# Reading a minibinder interface on a PadR family regulator

The target was a PadR family transcriptional regulator from Geminicoccus harenae, possibly just one domain of it, and the binder was a 68-residue minibinder.

Target sequence: MSIRPGGLSWSVLMAVHKRRGNAYGVTIREEVSAQSRREPSFGAIYTTLQRLEDDGLLTSREGDPTPERGGRAKRLYELTAPGLRALQEASAGLQSQLEGFAVAGGRAG

Starting design: SDEEIEKLFNLPEEDFIKALEKFSAEEVAKILKRMRPKQYYDLEDHVIDKLKESNPELAEEVEELLNQ

In silico complex, binder last:
Amino acid sequence: MSIRPGGLSWSVLMAVHKRRGNAYGVTIREEVSAQSRREPSFGAIYTTLQRLEDDGLLTSREGDPTPERGGRAKRLYELTAPGLRALQEASAGLQSQLEGFAVAGGRAG
Amino acid sequence: SDEEIEKLFNLPEEDFIKALEKFSAEEVAKILKRMRPKQYYDLEDHVIDKLKESNPELAEEVEELLNQ
């Protein structure tokens, strides 16, 4: 499955990758917001997470409860192998475009 | 209604928090408990923290109701 570089699905997958071990809806939204000038709604984040999981790019599990705030559990997300591949393919295309921009100016000797 | 609750969750965060401030603590707790079957407790904790910034009395009451 391919995803659009720089789109919301790409941003969510990147956020899950960067926050692995502690990637849940709130931290994923925080990471997406930090990497863009947009603040997606909670609804947009949770809808995208559900779609990515339905498409097999993410998986989720209930994390262990913590003693804080009554020991509430969080739903943790992780990339699947297809999800990581889709993220890598989209990111490589973007990186190639950015490298061409930077490298084109840098070759003098 | 479920449709009205879904519209709240699709607001920008600032507007979502402001909208919740217009409800009673019991109504806010009910809105947040709507998500518990999907085990999104992380949203409840985040919302309580944000409400503490603007309306700490409401936030405390909501937190007590959620911990019952």
């Amino acid at each position: 499955m391919s995803i659009r570089p720089g789109g919301l699905s790409w941003s969510v997958l990147m956020a899950v990758h960067k926050r692995r071990g502690n990637a849940y809806g709130v931290t994923i939204r925080e990471e997406v917001s930090a990497q863009s000038r947009r603040e997606p709604s909670f609804g947009a984040i949770y809808t995208t997470l559900q779609r990515l999981e339905d498409d097999g790019l993410l998986t989720s599990r209930e994390g262990d409860p913590t003693p804080e705030r009554g020991g509430r559990a969080k739903r943790l997300y992780e990339l699947t192998a297809p999800g990581l591949r889709a993220l890598q393919e989209a990111s490589a295309g973007l990186q190639s475009q950015l490298e061409g921009f930077a490298v084109a100016g840098g070759r003098a000797g | 209604s479920d449709e009205e609750i879904e519209k709240l969750f699709n607001l920008p965060e600032e507007d979502f928090i402001k909208a919740l401030e217009k409800f009673s603590a019991e109504e806010v707790a009910k809105i947040l408990k709507r998500m518990r079957p999907k085990q999104y407790y992380d949203l409840e904790d985040h919302v309580i923290d944000k409400l503490k910034e603007s309306n700490p009395e409401l936030a405390e009451e909501v937190e007590e109701l959620l911990n019952q």

The binder's fourth helix made most of the starting contacts. Its Asp42 sat against the target's Tyr24, Val26 and Lys74, while its Glu44, Asp45 and Asp49 formed salt bridges with a target loop carrying Arg69 and Arg72. Binder residues Glu13, Phe16, Leu43 and His46 gathered around the target's Phe42, and binder Tyr40 rested on target Tyr46.

All structures and binding outcomes here were computed from models, and none was measured.

## 1. Positions 41 and 60

The variant with glycine in place of Tyr41 and lysine in place of Glu60 was a keeper, predicted to bind better than the start, and it became the current lead.

Tyr41, in helix 4, had leaned on the target's Arg72, whereas glycine only grazed Arg72 and Ala73. Position 60, in helix 5, had no lasting target contact either way. Elsewhere, binder Phe9 settled against target Phe42, Gly43 and Tyr46. The target's Arg69 lost both a salt bridge to binder Glu63 and a like-charge neighbor in binder Lys52. Removing the ring may have let the binder reseat, but neither mutation was tried alone.

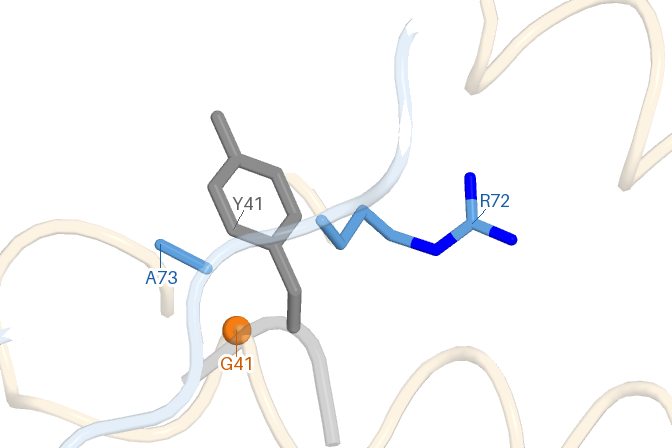
Glycine in place of Tyr41 near target Arg72 and Ala73, with the old side chain gray, the new residue orange and target residues blue. Dashes in these pictures mark polar contacts in a single prediction; the description keeps to bonds found in a majority of the models.

## 2. Position 45

With serine in place of Asp45, the design was predicted to bind less avidly than the current lead and was set aside.

Asp45, in helix 4, had formed a salt bridge with target Arg72. Serine can hydrogen-bond but has no charge to offer an arginine, which probably explained the decline. The variant could not be placed reliably, so its contacts were unknown.

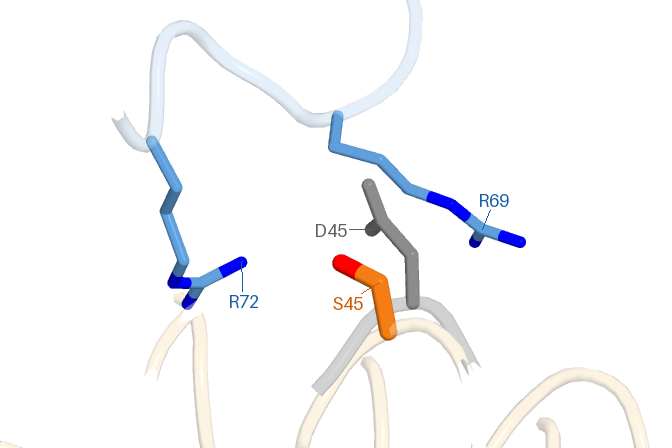
Serine in place of Asp45, with target Arg69 and Arg72.

## 3. Position 42

Basically, arginine in place of Asp42 pushed predicted binding far downward, and it was discarded.

In the current lead, this aspartate lay against target Tyr24 and Lys74 and hydrogen-bonded to target Tyr46 and the backbone of Gly25. Backbone NH groups at the start of a helix make a good home for a small carboxylate. Arginine is long, positive and a hydrogen-bond donor, so it presumably fit neither the space nor the chemistry. No trustworthy pose emerged.

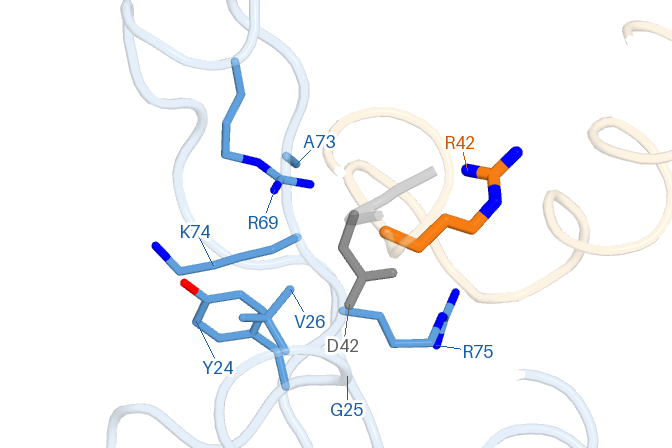
Arginine in place of Asp42, with target Tyr24, Gly25, Val26, Lys74 and Arg75 among the residues drawn.

## 4. Positions 46 and 52

The variant with tyrosine in place of His46 and isoleucine in place of Lys52 was one to drop, with weaker predicted binding.

Both sites were in helix 4. Tyrosine covered the same target residues as histidine, Val26 and Phe42, and neither lysine nor isoleucine at 52 held a steady contact. The contacts did not explain the loss or show which mutation caused it.

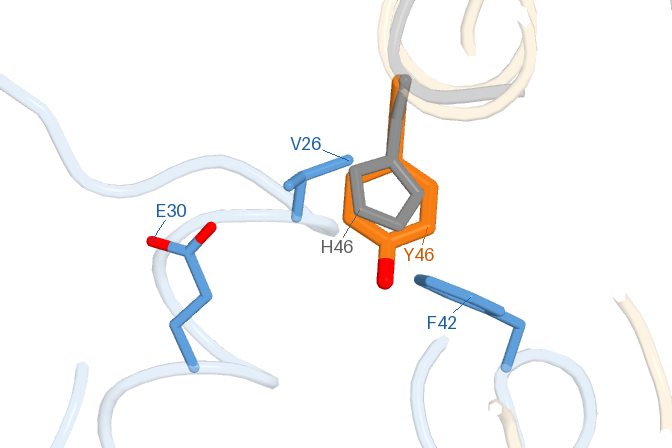
Tyrosine in place of His46, with target Val26, Glu30 and Phe42.

## 5. Position 13

A design with tyrosine in place of Glu13 was expected to bind less avidly than the current lead, so it went no further.

From helix 2, Glu13 had both touched target Phe42 and formed a salt bridge with target Arg29. Tyrosine lay against both residues but could not supply the negative charge. Apparently, aromatic packing was a poor trade for the ion pair.

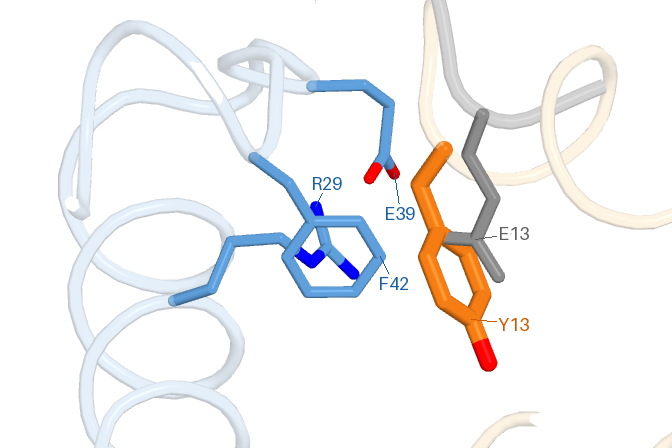
Tyrosine in place of Glu13, with target Arg29, Glu39 and Phe42.

## 6. Position 44

Lysine in place of Glu44 basically pushed computed binding downward and was not kept.

The glutamate, in helix 4, had run alongside target Arg72 and paired with its charge. Lysine would bring a positive charge to that same arginine, making repulsion a plausible cause, although the pose was too uncertain to confirm it.

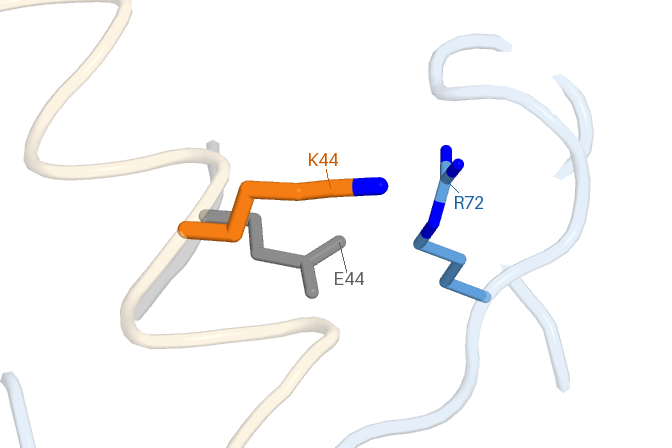
Lysine in place of Glu44, with target Arg72.

## 7. Positions 10 and 43

The variant with leucine in place of Asn10 and valine in place of Leu43 was a drop, modelled as binding worse.

Asn10, in helix 1, had only brushed target Ser41, Gly43 and Ala44, while Leu43, in helix 4, rested on target Phe42. Valine is shorter and less comfortable in a helix, so it may have weakened that hydrophobic contact. With paired mutations and no dependable pose, the cause stayed open.

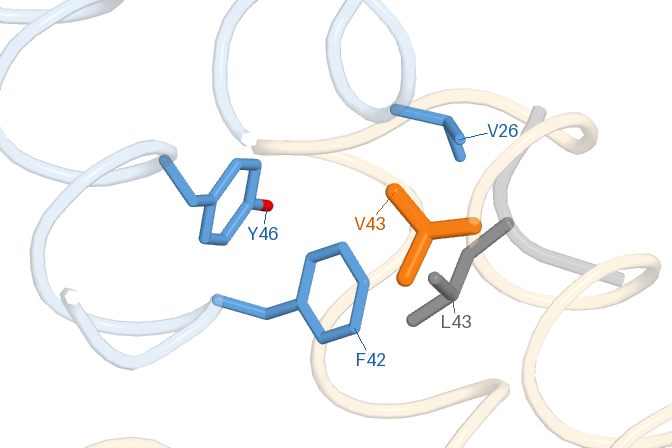
Valine in place of Leu43, with target Val26, Phe42 and Tyr46.

## 8. Positions 36, 40 and 44

With glutamine in place of Arg36, glycine in place of Tyr40 and valine in place of Glu44, the design was predicted to bind more avidly than the current lead. It took over with all three mutations.

Arg36, in helix 3, had held a positive charge near target Arg72, which neutral glutamine merely skimmed. Loop residue 40 gave up its packing on target Tyr46 and, as glycine, lightly touched Ala73 and Arg75. Val44 still lay against Arg72 without the salt bridge, and binder Asp45 now packed there too. Binder Glu13 also came near the like-charged target Glu39.

Less repulsion at Arg72 and a less bulky loop could both have helped, though the credit could not be divided. Read alongside design 6, this suggested that position 44 could do without a negative charge but disliked a positive one.

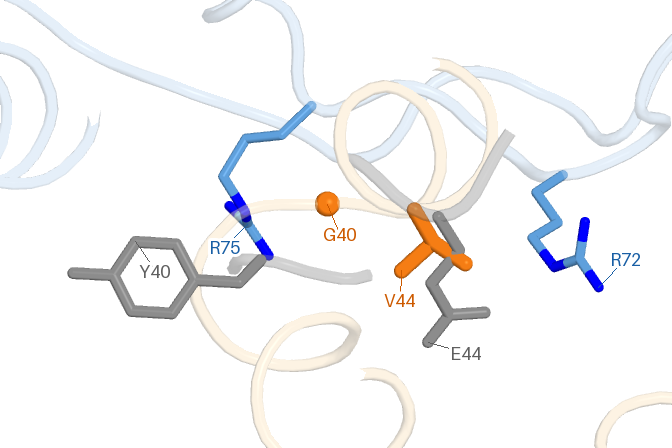
Glycine in place of Tyr40 and valine in place of Glu44 near target Arg72 and Arg75, with the old binder laid onto the new pose.

## 9. Positions 11 and 39

Basically, tyrosine in place of Leu11 with lysine in place of Gln39 moved predicted binding nowhere, and the current lead stood.

Loop position 11 made only glancing contact with target Ser41 before and after. At 39, in helix 3, lysine rested on target Tyr46 as glutamine had. Both side chains have a flexible carbon stem that can lie against a ring, which may be why little changed.

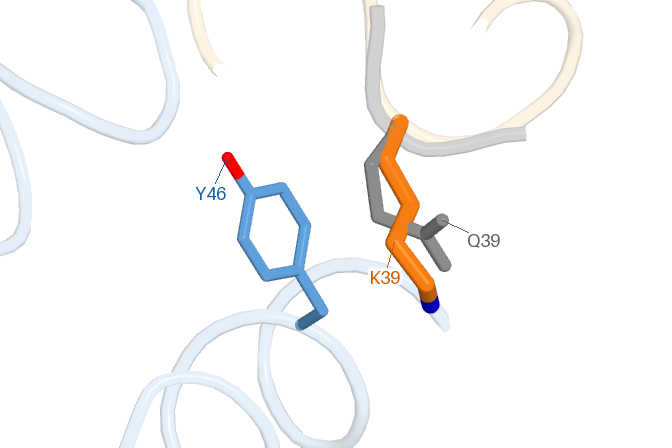
Lysine in place of Gln39, with target Tyr46.

## 10. Positions 16 and 46

The variant with methionine in place of Phe16 and tyrosine in place of His46 was a keeper, computed to bind better, and it became the current lead.

Met16, in helix 2, kept the contact with target Phe42, and the binder's new Tyr46 kept those with Val26 and Phe42. Binder Phe9 lost its packing on target Phe42, Gly43 and Tyr46. The same tyrosine had been part of a weaker prediction in design 4, so context seemed to matter. Perhaps flexible methionine made room for the larger ring around Phe42, but the contacts alone did not account for the gain.

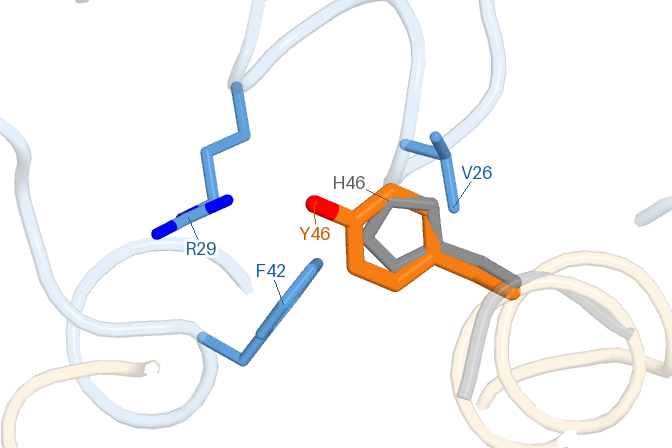
Tyrosine in place of His46, with target Val26, Arg29 and Phe42.

## 11. Position 39

With valine in place of Gln39, the design was expected to bind more avidly than the current lead, and it replaced that lead.

The partner was still target Tyr46, and this time the mutation stood alone. Glutamine and lysine both have long chains with polar tips, whereas valine offers a compact nonpolar surface. That probably suited the aromatic ring better and cost less flexibility on binding.

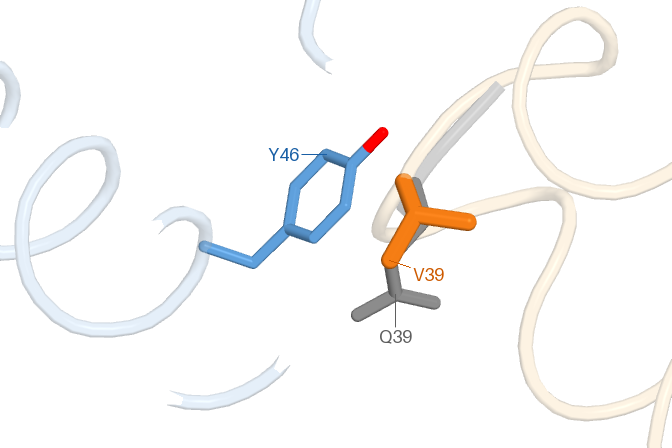
Valine in place of Gln39, with target Tyr46.

## 12. Position 52

Isoleucine in place of Lys52 basically left predicted binding where it was, and it was not adopted.

Lysine had no regular target partner, and isoleucine just reached target Arg69. Binder Asp49 gained a salt bridge to Arg69 and binder Asp45 met target Gly70, with no net benefit. This end of helix 4 looked peripheral. The result also hinted that the tyrosine had caused the loss in design 4, though that was a different background.

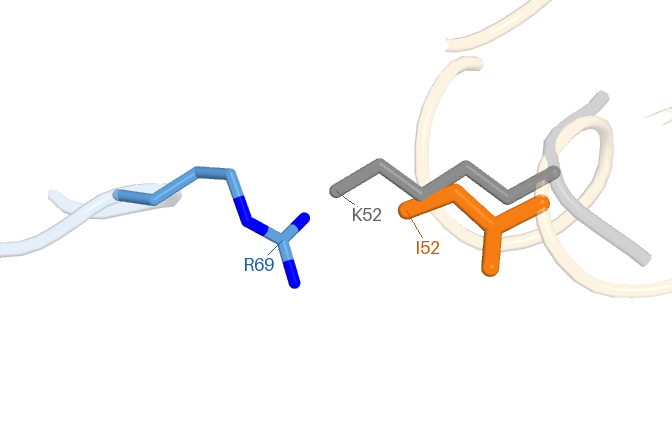
Isoleucine in place of Lys52, with target Arg69.

## 13. Positions 40 and 42

The variant with valine in place of Gly40 and isoleucine in place of Asp42 was a drop, with far worse predicted binding.

By now Asp42 hydrogen-bonded to the target backbone at Gly25, Val26 and Arg75 while nestling against Tyr24 and Lys74. Isoleucine's side chain cannot make such bonds, and valine at 40 might have crowded target Ala73 and Arg75. The pose was unreliable and the effects inseparable, but together with design 3 this pointed to Asp42 as an anchor.

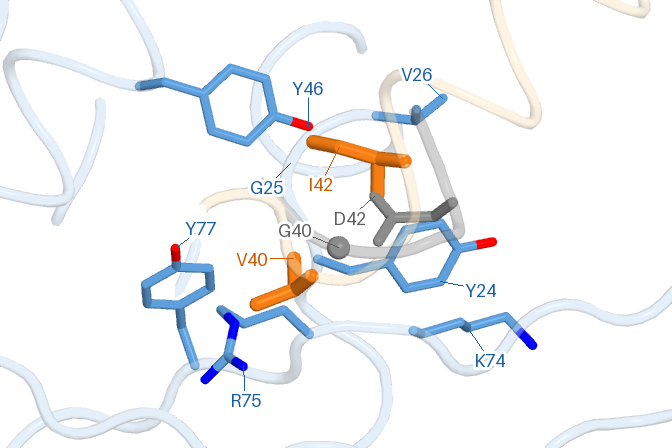
Isoleucine in place of Asp42 and valine in place of Gly40, laid onto the earlier design's pose near target Tyr24, Gly25, Val26, Tyr46, Lys74 and Arg75.

## 14. Positions 6, 21 and 43

With threonine in place of Glu6, glutamine in place of Glu21 and valine in place of Leu43, the design was expected to bind less avidly than the current lead and was rejected.

Positions 6 and 21, in helices 1 and 2, had no steady target contact. Leu43 had spanned target Phe42 and Tyr46, whereas valine met Gly25 and Phe42. Binder Met16 lost its contact with Phe42, and binder Asp42 lost its bond to the Arg75 backbone. New packing of binder Lys38 on target Tyr46 and binder Leu66 on target Arg72 did not compensate. As in design 7, the shorter residue at 43 was the main suspect, though it was never isolated.

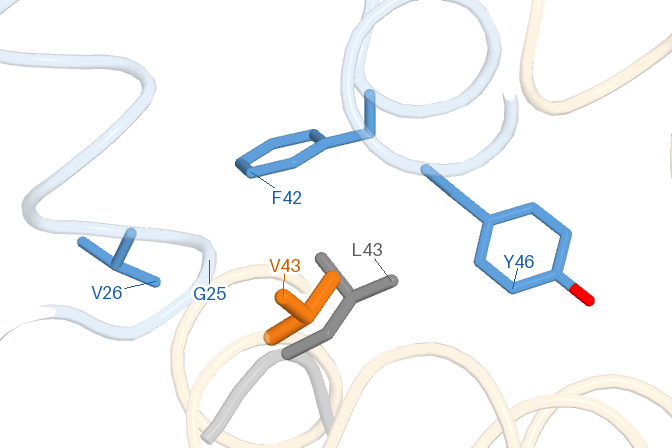
Valine in place of Leu43, with target Gly25, Val26, Phe42 and Tyr46.

## 15. Positions 10 and 48

Basically, serine in place of Asn10 plus threonine in place of Ile48 pushed computed binding neither up nor down, so neither was kept.

In the current lead, Asn10 lay on target Gly43 and hydrogen-bonded to the Ala44 backbone, while the shorter serine only brushed Ser41. Position 48, in helix 4, grazed target Arg72 either way. Binder Glu63 gained a salt bridge with Arg72, so the asparagine's bond was perhaps either minor or offset.

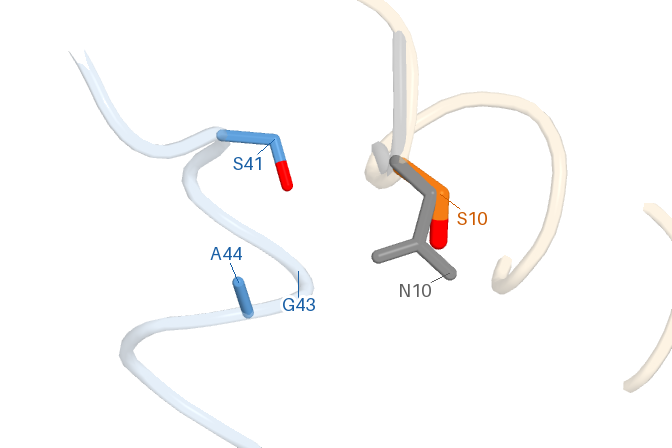
Serine in place of Asn10, with target Ser41, Gly43 and Ala44.

## 16. Positions 18 and 48

The variant with glutamate in place of Lys18 and valine in place of Ile48 brought no predicted gain or loss, and the current lead remained.

Position 18, in helix 2, had no lasting target contact with either charge. Valine at 48 gave up a faint touch on target Arg72, while binder Leu66 moved against that arginine. Both mutated sites seemed too marginal to matter much.

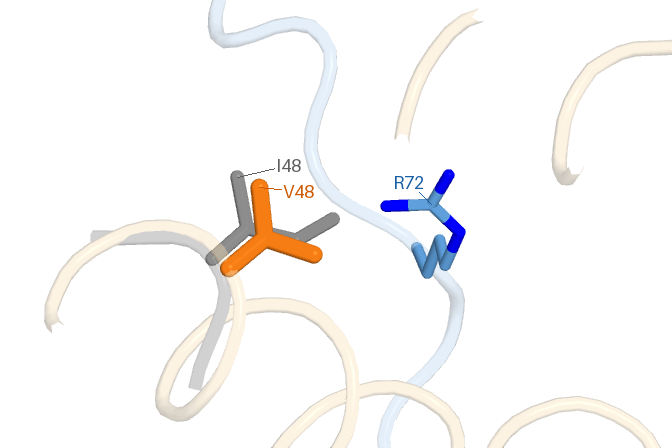
Valine in place of Ile48, with target Arg72.

## 17. Positions 9 and 46

With tyrosine in place of Phe9 and glycine in place of the binder's Tyr46, the design was predicted to bind far less avidly than the current lead and was discarded.

Phe9, in helix 1, had made a backbone-to-backbone hydrogen bond with target Gly43, which tyrosine could in principle retain. Glycine at 46 removed the ring covering target Val26 and Phe42 and could also have loosened helix 4. That made it the likelier cause, though the mutations came together and the pose was uncertain.

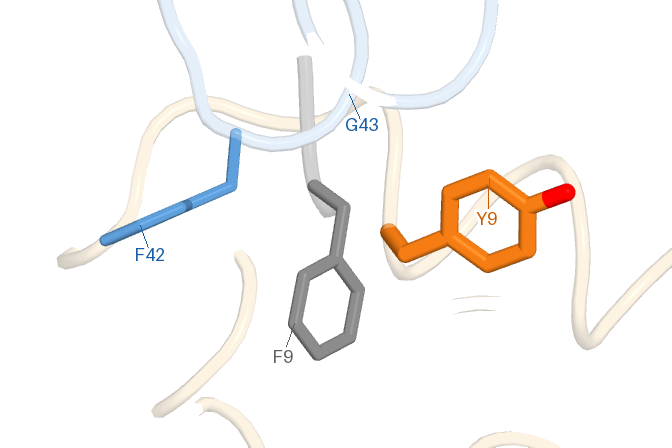
Tyrosine in place of Phe9, with target Phe42 and Gly43.

## The resulting binder and what the target wants

Design 11 was the best overall, with a confidently modelled interface and far better predicted binding than the start. It carried Met16, Gln36, Val39, Gly40, Gly41, Val44, Tyr46 and Lys60.

Final design: SDEEIEKLFNLPEEDMIKALEKFSAEEVAKILKRMQPKVGGDLVDYVIDKLKESNPELAKEVEELLNQ

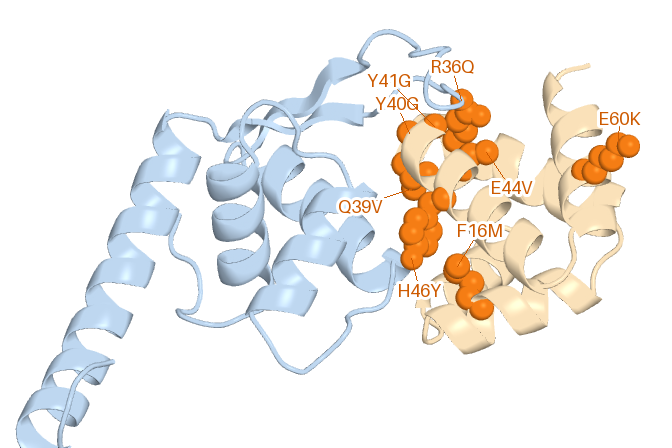
The whole final complex, with the target pale blue, the binder pale orange and side chains that differ from the start as orange spheres.

The predictions favored an interface centered on the binder's helix 4, with aspartate at 42 accepting hydrogen bonds from the target backbone at Gly25, Val26 and Arg75. Glycines at binder positions 40 and 41 accompanied gains, and Gly41 ended up bonded backbone to backbone with target Ala73.

Around target Phe42, they favored nonpolar cover from binder Leu43 and the Met16 and Tyr46 pair, while target Tyr46 preferred a compact valine at binder position 39. The useful charges were binder Glu13 facing target Arg29 and binder Asp45 facing target Arg72, with neutral residues at 36 and 44 nearby.

The changes to avoid, by these predictions, were replacing Asp42, removing the acid at 13 or 45, putting positive charge near target Arg72 and, less certainly, shrinking the side chains at binder positions 43 or 46.